# Building a helical binder against RuvC: reading one interface edit by edit

The difficulty at this site is that grease and charge sit side by side. The target is the crossover junction endodeoxyribonuclease RuvC from a candidate-phyla bacterium, an enzyme family that cuts Holliday junctions during DNA recombination. The targeted patch is mostly one helix plus nearby loops, where methionines lie among lysine, arginine and glutamate side chains. A binder has to cover the methionines without stranding the charges. Everything here is computed, not measured: the structures are models, and each effect is read from a structure prediction model's interface score.

Target, RuvC: MKNNPIIIGIDPGYDRVGLAIGQKDGQNWQIMAHACIQTDKKAHLFARYAQIAEELEKLILKYKVTEAGIESLFWFKNKSTALDVSEARGIIIATLLRQGIKISEYTPLQIKQSLTGYGRADKKAVEKMVRMELTLEGKIIDDTIDALATMICHECSRKLKL

Starting binder, 63 residues: SEFERRMRELAALMRAAKAAGTEEGREALAELRTEYKRAFFEGIMAGEPNTDYYSSEYYRILN

Here is the predicted structure of the unmutated complex.
């Protein structure tokens, strides 16, 4: 096997979609991008969804992504954002499928367990483990930590599916 | 503390494995990285102080 796939981790939020694109080579990661797609809250909702799809497709093509991990949908504590997050996930998934990308869903428990071996790590512990796994000292990654964690989880989990 | 001693031992082994420049050294380093990460997480969960020092040390050894 020559190279591991280039994978994307996705954290669909209310206003913004967190993403991380990378490839693991042996024990080392190459991080190609980590950013958030932010949509204009004043724009028409369908225009915001089109923006998400267009920007995601550009990144998939630019970095030649072939596999994706996405955080699974939870029962929401905040009703006002639950439908918007669900619709954004639908658009992200459709965009990935049209590009032929293999998609896997992960719960927060699975993501935490892949980083720490335990499903009950707090957010601070998760961040420290993401920084250590990716060898990221001092870089500003706070808006993309969950996407980075999902990317790591997918990499750890993808081989077990075979 | 036991945590501090263990982390220093692992760091020293990682430095030696990296410095060797051999395939055996690279294989040993891969296992040592796994052990370091596990010990580090155990320290975090136990509430050990100064964990940022050991994450920074890990980064310095590998870069």
């Amino acid at each position: 096997m020559k190279n591991n796939p280039i994978i994307i981790g996705i954290d669909p939020g209310y206003d913004r979609v967190g993403l991380a694109i990378g490839q693991k080579d042996g024990q080392n990661w190459q991080i190609m991008a980590h950013a958030c797609i932010q949509t204009d809250k004043k724009a028409h909702l369908f225009a915001r969804y089109a923006q998400i799809a267009e920007e995601l497709e550009k990144l998939i093509l630019k970095y030649k992504v072939t596999e994706a991990g996405i955080e699974s949908l939870f029962w929401f504590k905040n009703k006002s954002t639950a439908l918007d997050v669900s619709e954004a996930r639908g658009i992200i998934i459709a965009t990935l499928l049209r590009q032929g990308i293999k998609i896997s869903e992960y719960t927060p428990l699975q993501i935490k367990q892949s980083l720490t071996g335990y499903g009950r790590a707090d957010k601070k512990a998760v961040e420290k483990m993401v920084r250590m796994e990716l060898t990221l000292e001092g870089k500003i990654i706070d808006d993309t930590i969950d996407a980075l964690a999902t990317m790591i989880c997918h990499e750890c989990s993808r081989k077990l599916k075979l | 503390s036991e945590f501090e001693r263990r982390m220093r031992e692992l760091a020293a082994l990682m430095r030696a494995a990296k410095a060797a420049g051999t395939e055996e050294g690279r294989e040993a380093l891969a296992e040592l990285r796994t052990e370091y990460k596990r010990a580090f997480f155990e320290g975090i969960m136990a509430g050990e102080p100064n964990t940022d020092y050991y994450s920074s040390e890990y980064y310095r050894i590998l870069n």

Two binder helices do the work. Helix 2 runs from Ala30, near the target's Gln27, to Ile44 and Met45, near the target's Ala125 and Tyr118. Helix 3 carries Thr51 to Tyr59 past the target's Lys128, Met132 and Glu137. Each design below is compared with the running best, which at first is the starting binder.

## Helix 3 over Arg131, Met132 and Glu137

The first design is S55L. Ser55 is on helix 3, and its small polar side chain only grazes the target's Met132. The predicted effect is positive, so S55L is carried forward. Leu55 now lies against Met132 and Arg131, and the binder's Arg33 gains a hydrogen bond to Gln27. The likely reason is that a greasy side chain suits a methionine better than a short hydroxyl does.

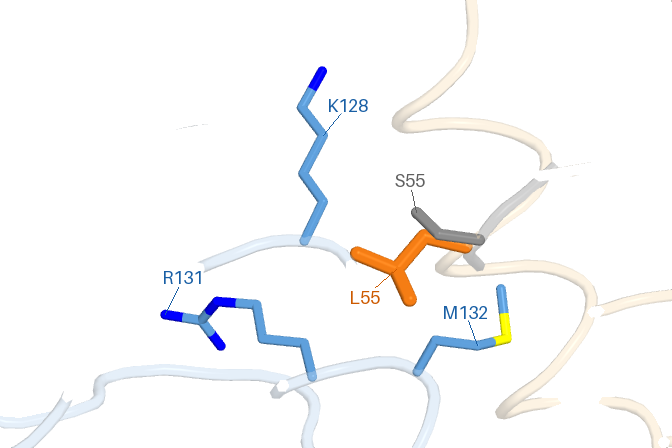
S55L, with the old side chain in gray, the new one in orange and the target's Lys128, Arg131 and Met132 in blue. In every panel, a dashed line is a polar contact in that particular model; the description keeps to bonds found in a majority of the models.

Next is F41L/Y58D/Y59K. In the running best, Phe41 contacts the target's Thr116, Tyr118 and Met129, Tyr58 covers Met132, and Tyr59 sits on Thr135 and Glu137. Predicted binding is weaker, and the running best stays. All three new residues reach the same target residues as the old ones, so the contact list does not explain the drop. Putting a charged Asp58 against Met132 is one plausible cost, but the three edits cannot be separated.

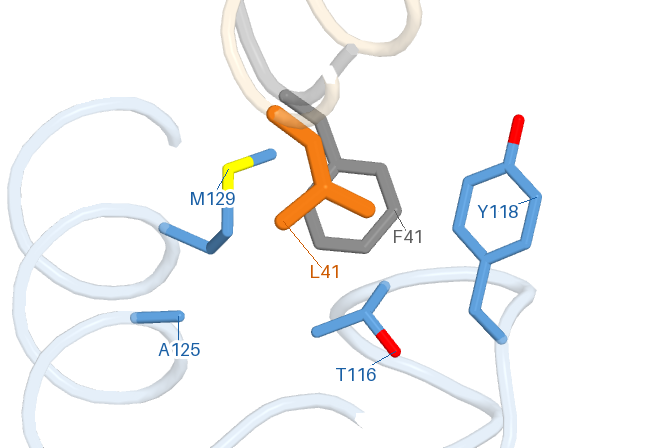
F41L beside the target's Thr116, Tyr118, Ala125 and Met129.

Y59F removes only the hydroxyl of Tyr59, which rests on the target's Thr135 and Glu137. Predicted binding is about the same, and the edit is not kept. Phe59 still touches both residues and adds Arg131 and Leu136, while Arg33 loses its hydrogen bond to Gln27. Tyr59 was making no hydrogen bond to the target, which probably explains why its hydroxyl matters little.

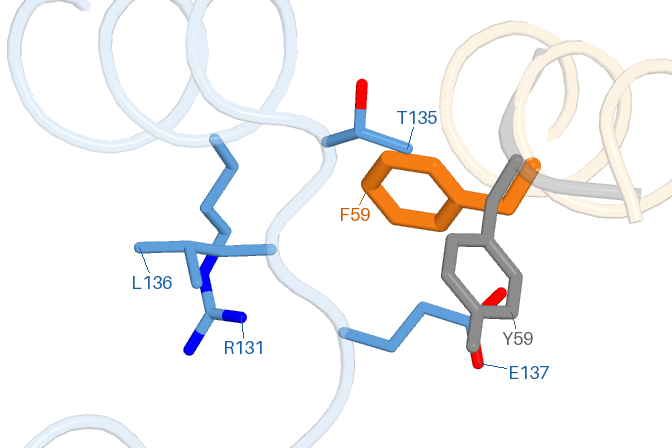
Y59F beside the target's Arg131, Thr135, Leu136 and Glu137.

L55F returns to position 55, where Leu55 covers the target's Arg131 and Met132. This design is inferior by the score, so Leu55 remains. Phe55 touches more of the target, adding Leu136 and Glu137, but the salt bridge between the binder's Asp52 and Lys128 disappears. The ring may simply be too bulky here; extra contacts evidently do not guarantee a better prediction.

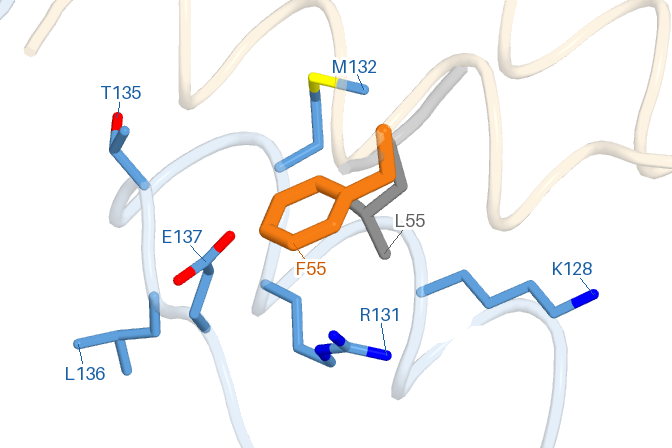
L55F among the target's Lys128, Arg131, Met132, Thr135, Leu136 and Glu137.

## Along helix 2, from Gln27 to Ala125

M45L is at the far end of helix 2, where Met45 just brushes the target's Arg120. The score hardly moves, and Met45 stays. Leu45 contacts Tyr118 and Met129, while nearby Phe41 gives up Thr116 and picks up Met132. Leucine and methionine are both greasy and similar in size, so a small effect is unsurprising.

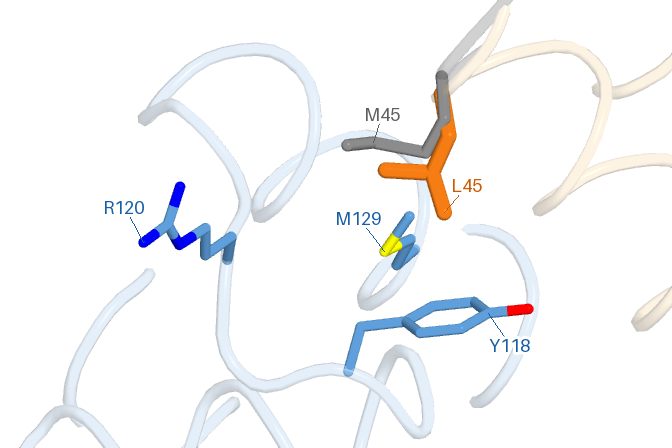
M45L beside the target's Tyr118, Arg120 and Met129.

R33K is at the other end of the helix. The side chain of Arg33 hydrogen-bonds to the backbone and side chain of the target's Gln27 and to Asn28. The edit is predicted to diminish binding, and Arg33 is retained. Lys33 keeps only the bond to Asn28, and the backbone bond from the binder's Ala30 to Gln27 is lost too. The charge is unchanged, so the likely cost is that lysine's single amine can make fewer hydrogen bonds than arginine's larger group.

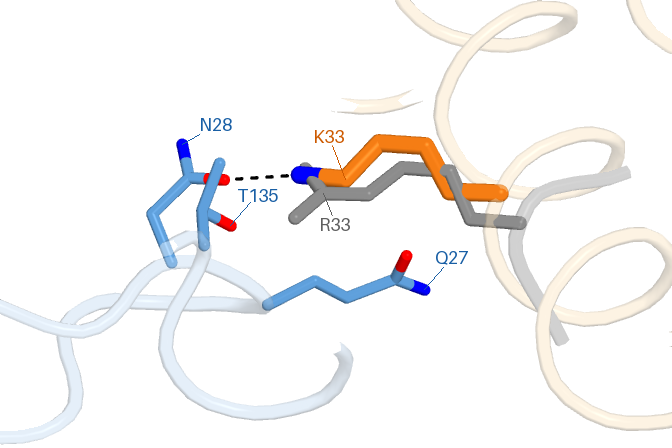
R33K beside the target's Gln27, Asn28 and Thr135.

I44V trims one carbon from Ile44, which sits on the target's Ala125 and Lys128. This design is superior by the score and becomes the running best, now S55L/I44V. Val44 keeps both contacts and adds Met129, although Arg33 loses its bond to the Gln27 side chain and Phe41 lets go of Tyr118. A slightly smaller greasy residue may fit better here, but with contacts both won and lost, that is a tentative reading.

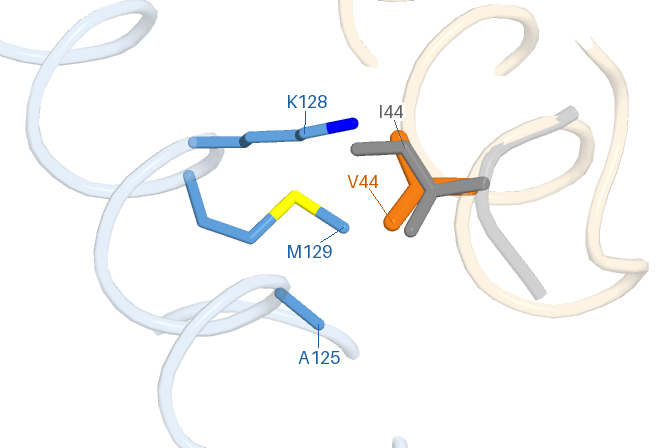
I44V beside the target's Ala125, Lys128 and Met129.

R33M/K37I/Y58M changes three contact residues. Arg33 hydrogen-bonds to Asn28 and the backbone of Gln27, Lys37 lies on Met132 and forms a salt bridge with Glu133, and Tyr58 covers Met132. The predicted effect is strongly negative, and none of the edits is kept. The model no longer settles on a way for the binder to dock, so there are no new contacts to interpret. Losing two positive charges, one of them paired with Glu133, is a likely contributor, though the edits cannot be told apart.

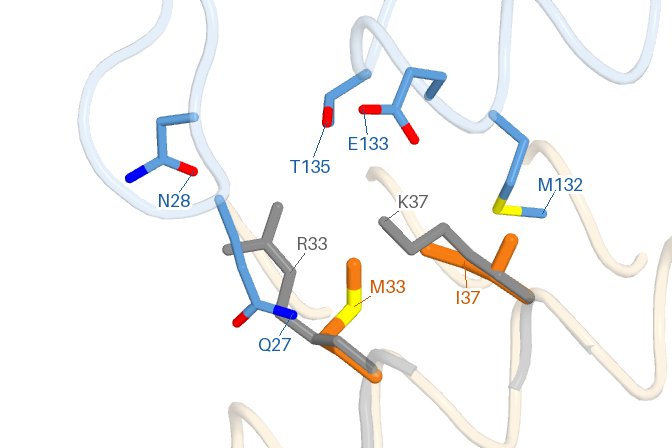
R33M and K37I, laid onto the earlier design's pose, near the target's Gln27, Asn28, Met132, Glu133 and Thr135.

## The C-terminal tail and the Ala125 end

N63L changes the binder's last residue, Asn63, which hardly meets the target's Thr135. Predicted binding is weaker, and Asn63 stays. Leu63 actually rests more fully on Thr135, so the contacts do not account for the loss.

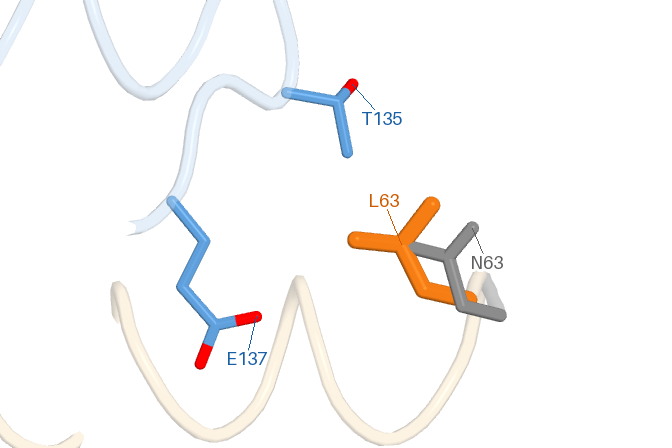
N63L beside the target's Thr135 and Glu137.

M45L comes up again, this time with Val44 as its neighbor. Met45 now contacts the target's Tyr118 and Ala121. Once more the predicted effect is close to neutral, and Met45 stays. Leu45 holds Tyr118 and exchanges Ala121 for Met129, which fits the idea that either greasy side chain serves.

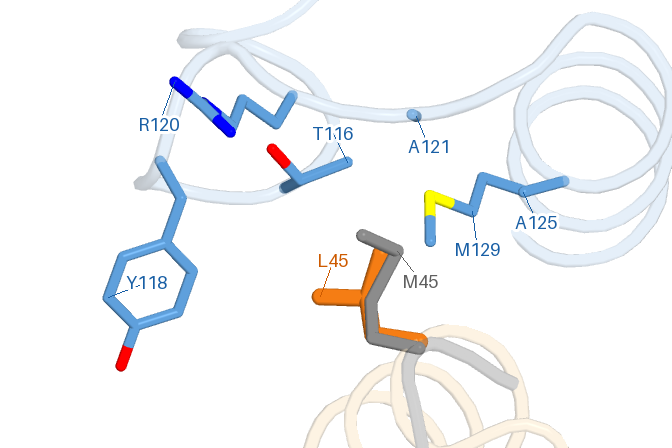
M45L, with Val44 in place, among the target's Thr116, Tyr118, Arg120, Ala121, Ala125 and Met129.

V44E/T51W/N63Q touches three regions. Val44 sits on Ala125, Lys128 and Met129, Thr51 hydrogen-bonds to Lys128, and Asn63 is at the edge near Thr135. This design is far inferior by the score, and the running best is unchanged. Again the model finds no docking it can commit to. A charged glutamate facing Ala125 and Met129 is a reasonable suspect, as is the loss of Thr51's hydrogen bond, but neither is isolated.

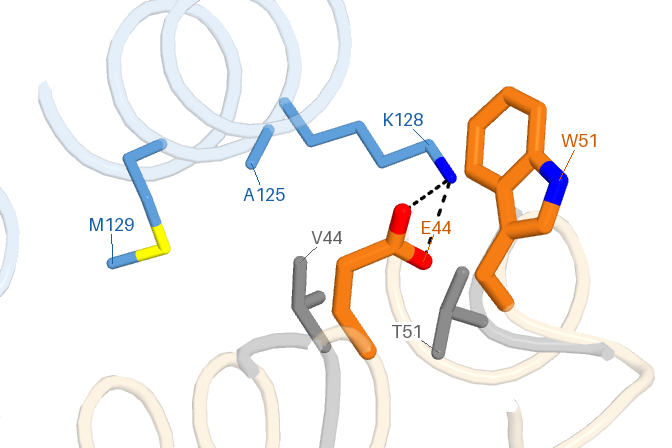
V44E and T51W near the target's Ala125, Lys128 and Met129.

## The center of helix 2 over Lys128 and Met132

F40W enlarges the ring of Phe40, which covers the target's Lys128 and Met132. The edit is predicted to diminish binding greatly, so Phe40 stays. Trp40 touches the same two residues, and the only listed loss is Val44's contact with Met129. The larger ring may crowd this spot, but the contacts alone do not show it.

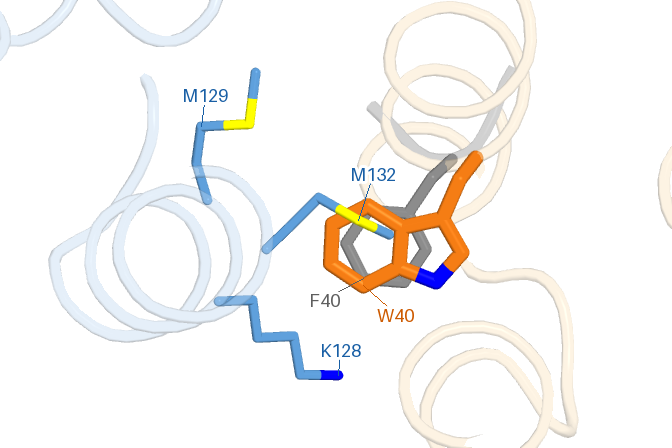
F40W beside the target's Lys128, Met129 and Met132.

F40Y keeps the size of the ring and adds a hydroxyl, again over Lys128 and Met132. Predicted binding is essentially level, and the edit is not carried forward. Tyr40 keeps both contacts, though Asp52 loses its salt bridge with Lys128. A ring of the same size probably does the same job.

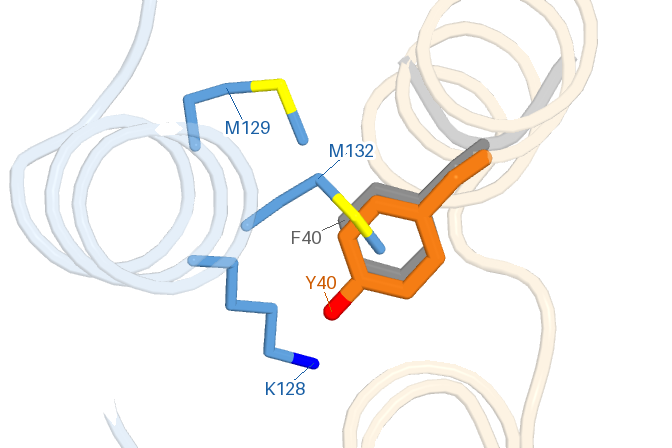
F40Y beside the target's Lys128, Met129 and Met132.

Y36L/K37R/Y59L spans both helices. Tyr36 rests on Met132, Lys37 rests there too while pairing with Glu133, and Tyr59 sits on Thr135 and Glu137. The predicted effect is negative, and all three original residues stay. Leu36 and Leu59 reach the same target residues as the tyrosines, and Arg37 keeps the salt bridge while adding Met129. Since the charge pair survives, the loss of two aromatic rings is a possible cause, but no single edit can be blamed.

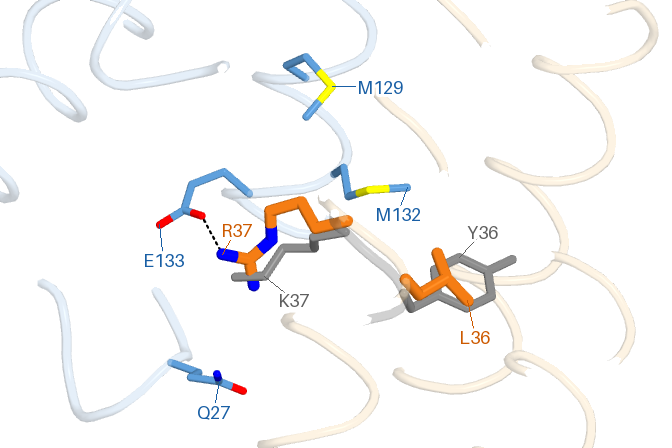
Y36L and K37R beside the target's Gln27, Met129, Met132 and Glu133.

F41M/Y59R/N63L also combines both helices and the tail. Phe41 contacts Met129 and Met132, Tyr59 covers Thr135 and Glu137, and Asn63 barely reaches Thr135. The predicted effect is strongly positive, and all three edits join the running best. Met41 reaches Thr116, Tyr118, Ala125 and Met129, the side chain of Arg59 hydrogen-bonds to the backbone of Thr135, and Leu63 settles on Leu136. A flexible methionine and a new polar contact are both plausible helps. N63L alone lowers the score in this same background, so the gain depends on the other edits or on the combination.

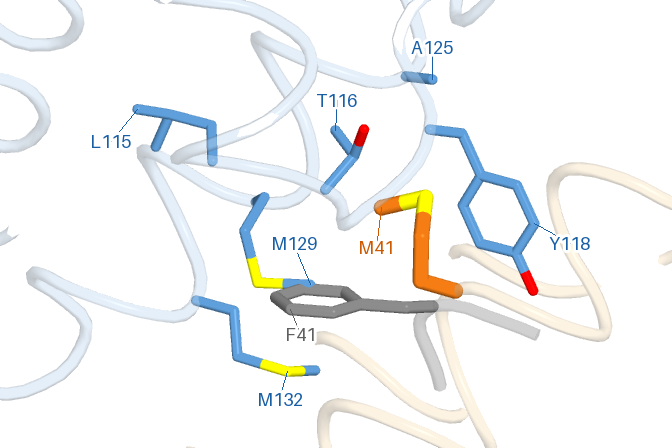
F41M among the target's Leu115, Thr116, Tyr118, Ala125, Met129 and Met132.

E27A/A30V/F40I starts from that new running best. Glu27 has no steady contact with the target, Ala30 hydrogen-bonds to Gln27 through its backbone, and Phe40 covers Lys128 and Met132. Predicted binding is much weaker, and nothing is kept. Val30 preserves the backbone bond and also touches the side chain of Gln27, but Ile40 holds only Met132, and Thr51 loses its hydrogen bond to Lys128. Losing the ring at position 40 is the likeliest cost, with the caveat that three edits came together.

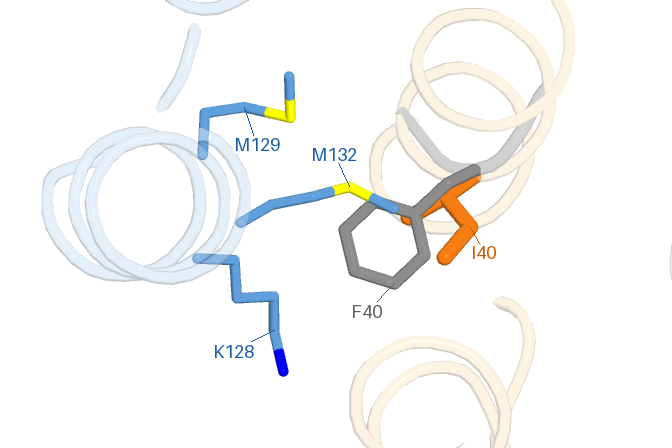
F40I beside the target's Lys128, Met129 and Met132.

R33F/F40Y/E42K pairs a familiar edit with two others. Arg33 lies on Gln27 and hydrogen-bonds to Asn28, Phe40 covers Lys128 and Met132, and Glu42 only skims Tyr118. The score falls steeply, and the running best stands. Phe33 turns to Met132, and the hydrogen bonds to Gln27 from Ala30's backbone and from Thr34 vanish. Tyr40 keeps its contacts, and Lys42 is as marginal as Glu42 was. F40Y is neutral by itself in the earlier background, so the loss of Arg33's polar contacts is the stronger suspect, though not a proven one.

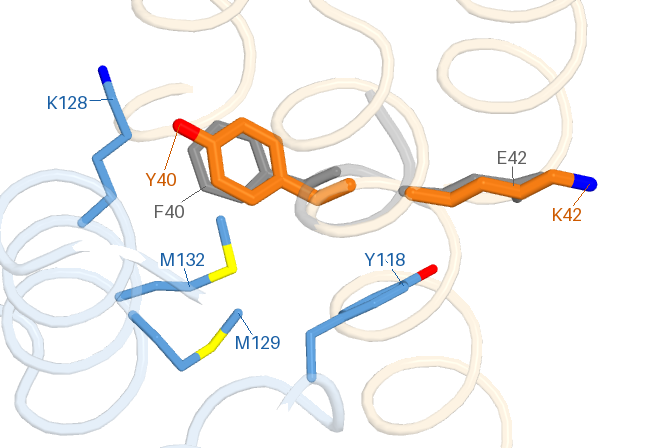
F40Y and E42K near the target's Tyr118, Lys128, Met129 and Met132.

K37M tests Lys37 alone. The lysine lies along Met129 and Met132 and forms a salt bridge with Glu133. The edit is predicted to diminish binding by a large margin, and Lys37 stays. Met37 keeps only Met132. Methionine is greasy enough for that contact but has no charge to offer Glu133, which is the probable reason.

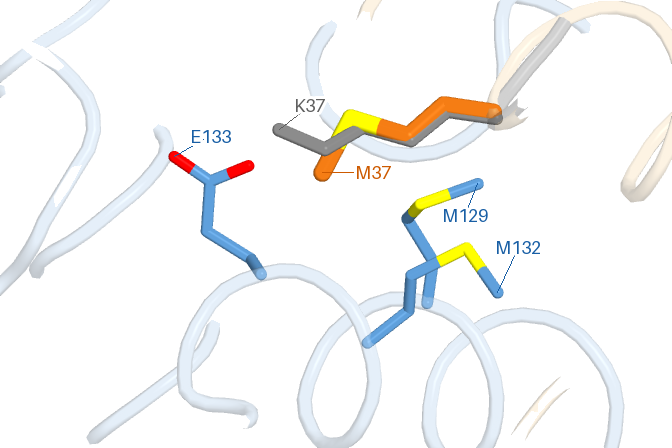
K37M beside the target's Met129, Met132 and Glu133.

F40V shrinks Phe40, which still covers Lys128 and Met132. This design is far inferior by the score, and Phe40 is retained. Val40 touches Met132 but not Lys128, and the new bond from Arg33's side chain to the backbone of Gln27 does not make up for it. A small side chain without a ring probably leaves too much uncovered.

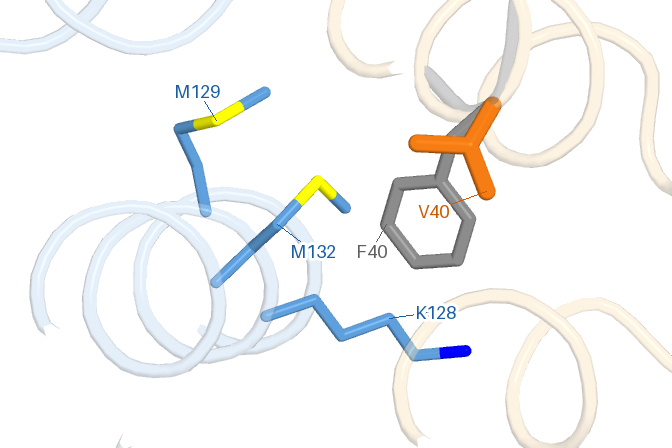
F40V beside the target's Lys128, Met129 and Met132.

The overall best is therefore S55L/I44V/F41M/Y59R/N63L, predicted to be far superior to the starting binder.

Final binder: SEFERRMRELAALMRAAKAAGTEEGREALAELRTEYKRAFMEGVMAGEPNTDYYLSEYRRILL

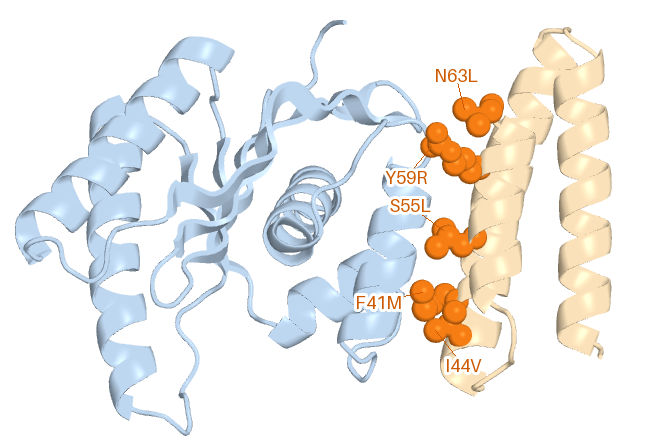
The whole final complex, with the target in pale blue, the binder in pale orange, and the side chains that differ from the start as orange spheres.

## What this target wants from a binder

At the center, the predictions favor a phenylalanine-sized ring at position 40, over the target's Lys128 and Met132. Phenylalanine and tyrosine score alike, while tryptophan and valine alone are much worse, and isoleucine appears only in a poor combination.

Beside it, position 37 needs a positive charge on a side chain long enough to lie along Met129 and Met132 and meet Glu133. Methionine fails there by itself. Arginine keeps the salt bridge but was tried only within a weaker trio, so it remains open. At position 33, arginine suits the polar Gln27 and Asn28 edge: lysine is worse, and the designs with methionine or phenylalanine there fall sharply, though other edits came with them.

The greasy positions reward fit more than bulk. Leucine at 55 outscores both serine and phenylalanine, valine at 44 outscores isoleucine, and methionine and leucine are interchangeable at 45. Methionine at 41 belongs to the best combination, but its own share is unknown.

At the helix 3 end, tyrosine and phenylalanine are equivalent at 59, and arginine there is part of the large gain. Leucine at 63 looks useful only in that company. Tyr36 and Tyr58 are best left alone for now, since their replacements appear only in weaker combinations.

The predictions advise against giving up the charge at 37, changing the ring size at 40, or trading Arg33's hydrogen bonds for grease. They also give reason to be wary of acidic residues facing the methionines, although that evidence comes only from combined edits. Finally, a longer list of contacts is not a reliable sign of a better design, as L55F and N63L alone both show.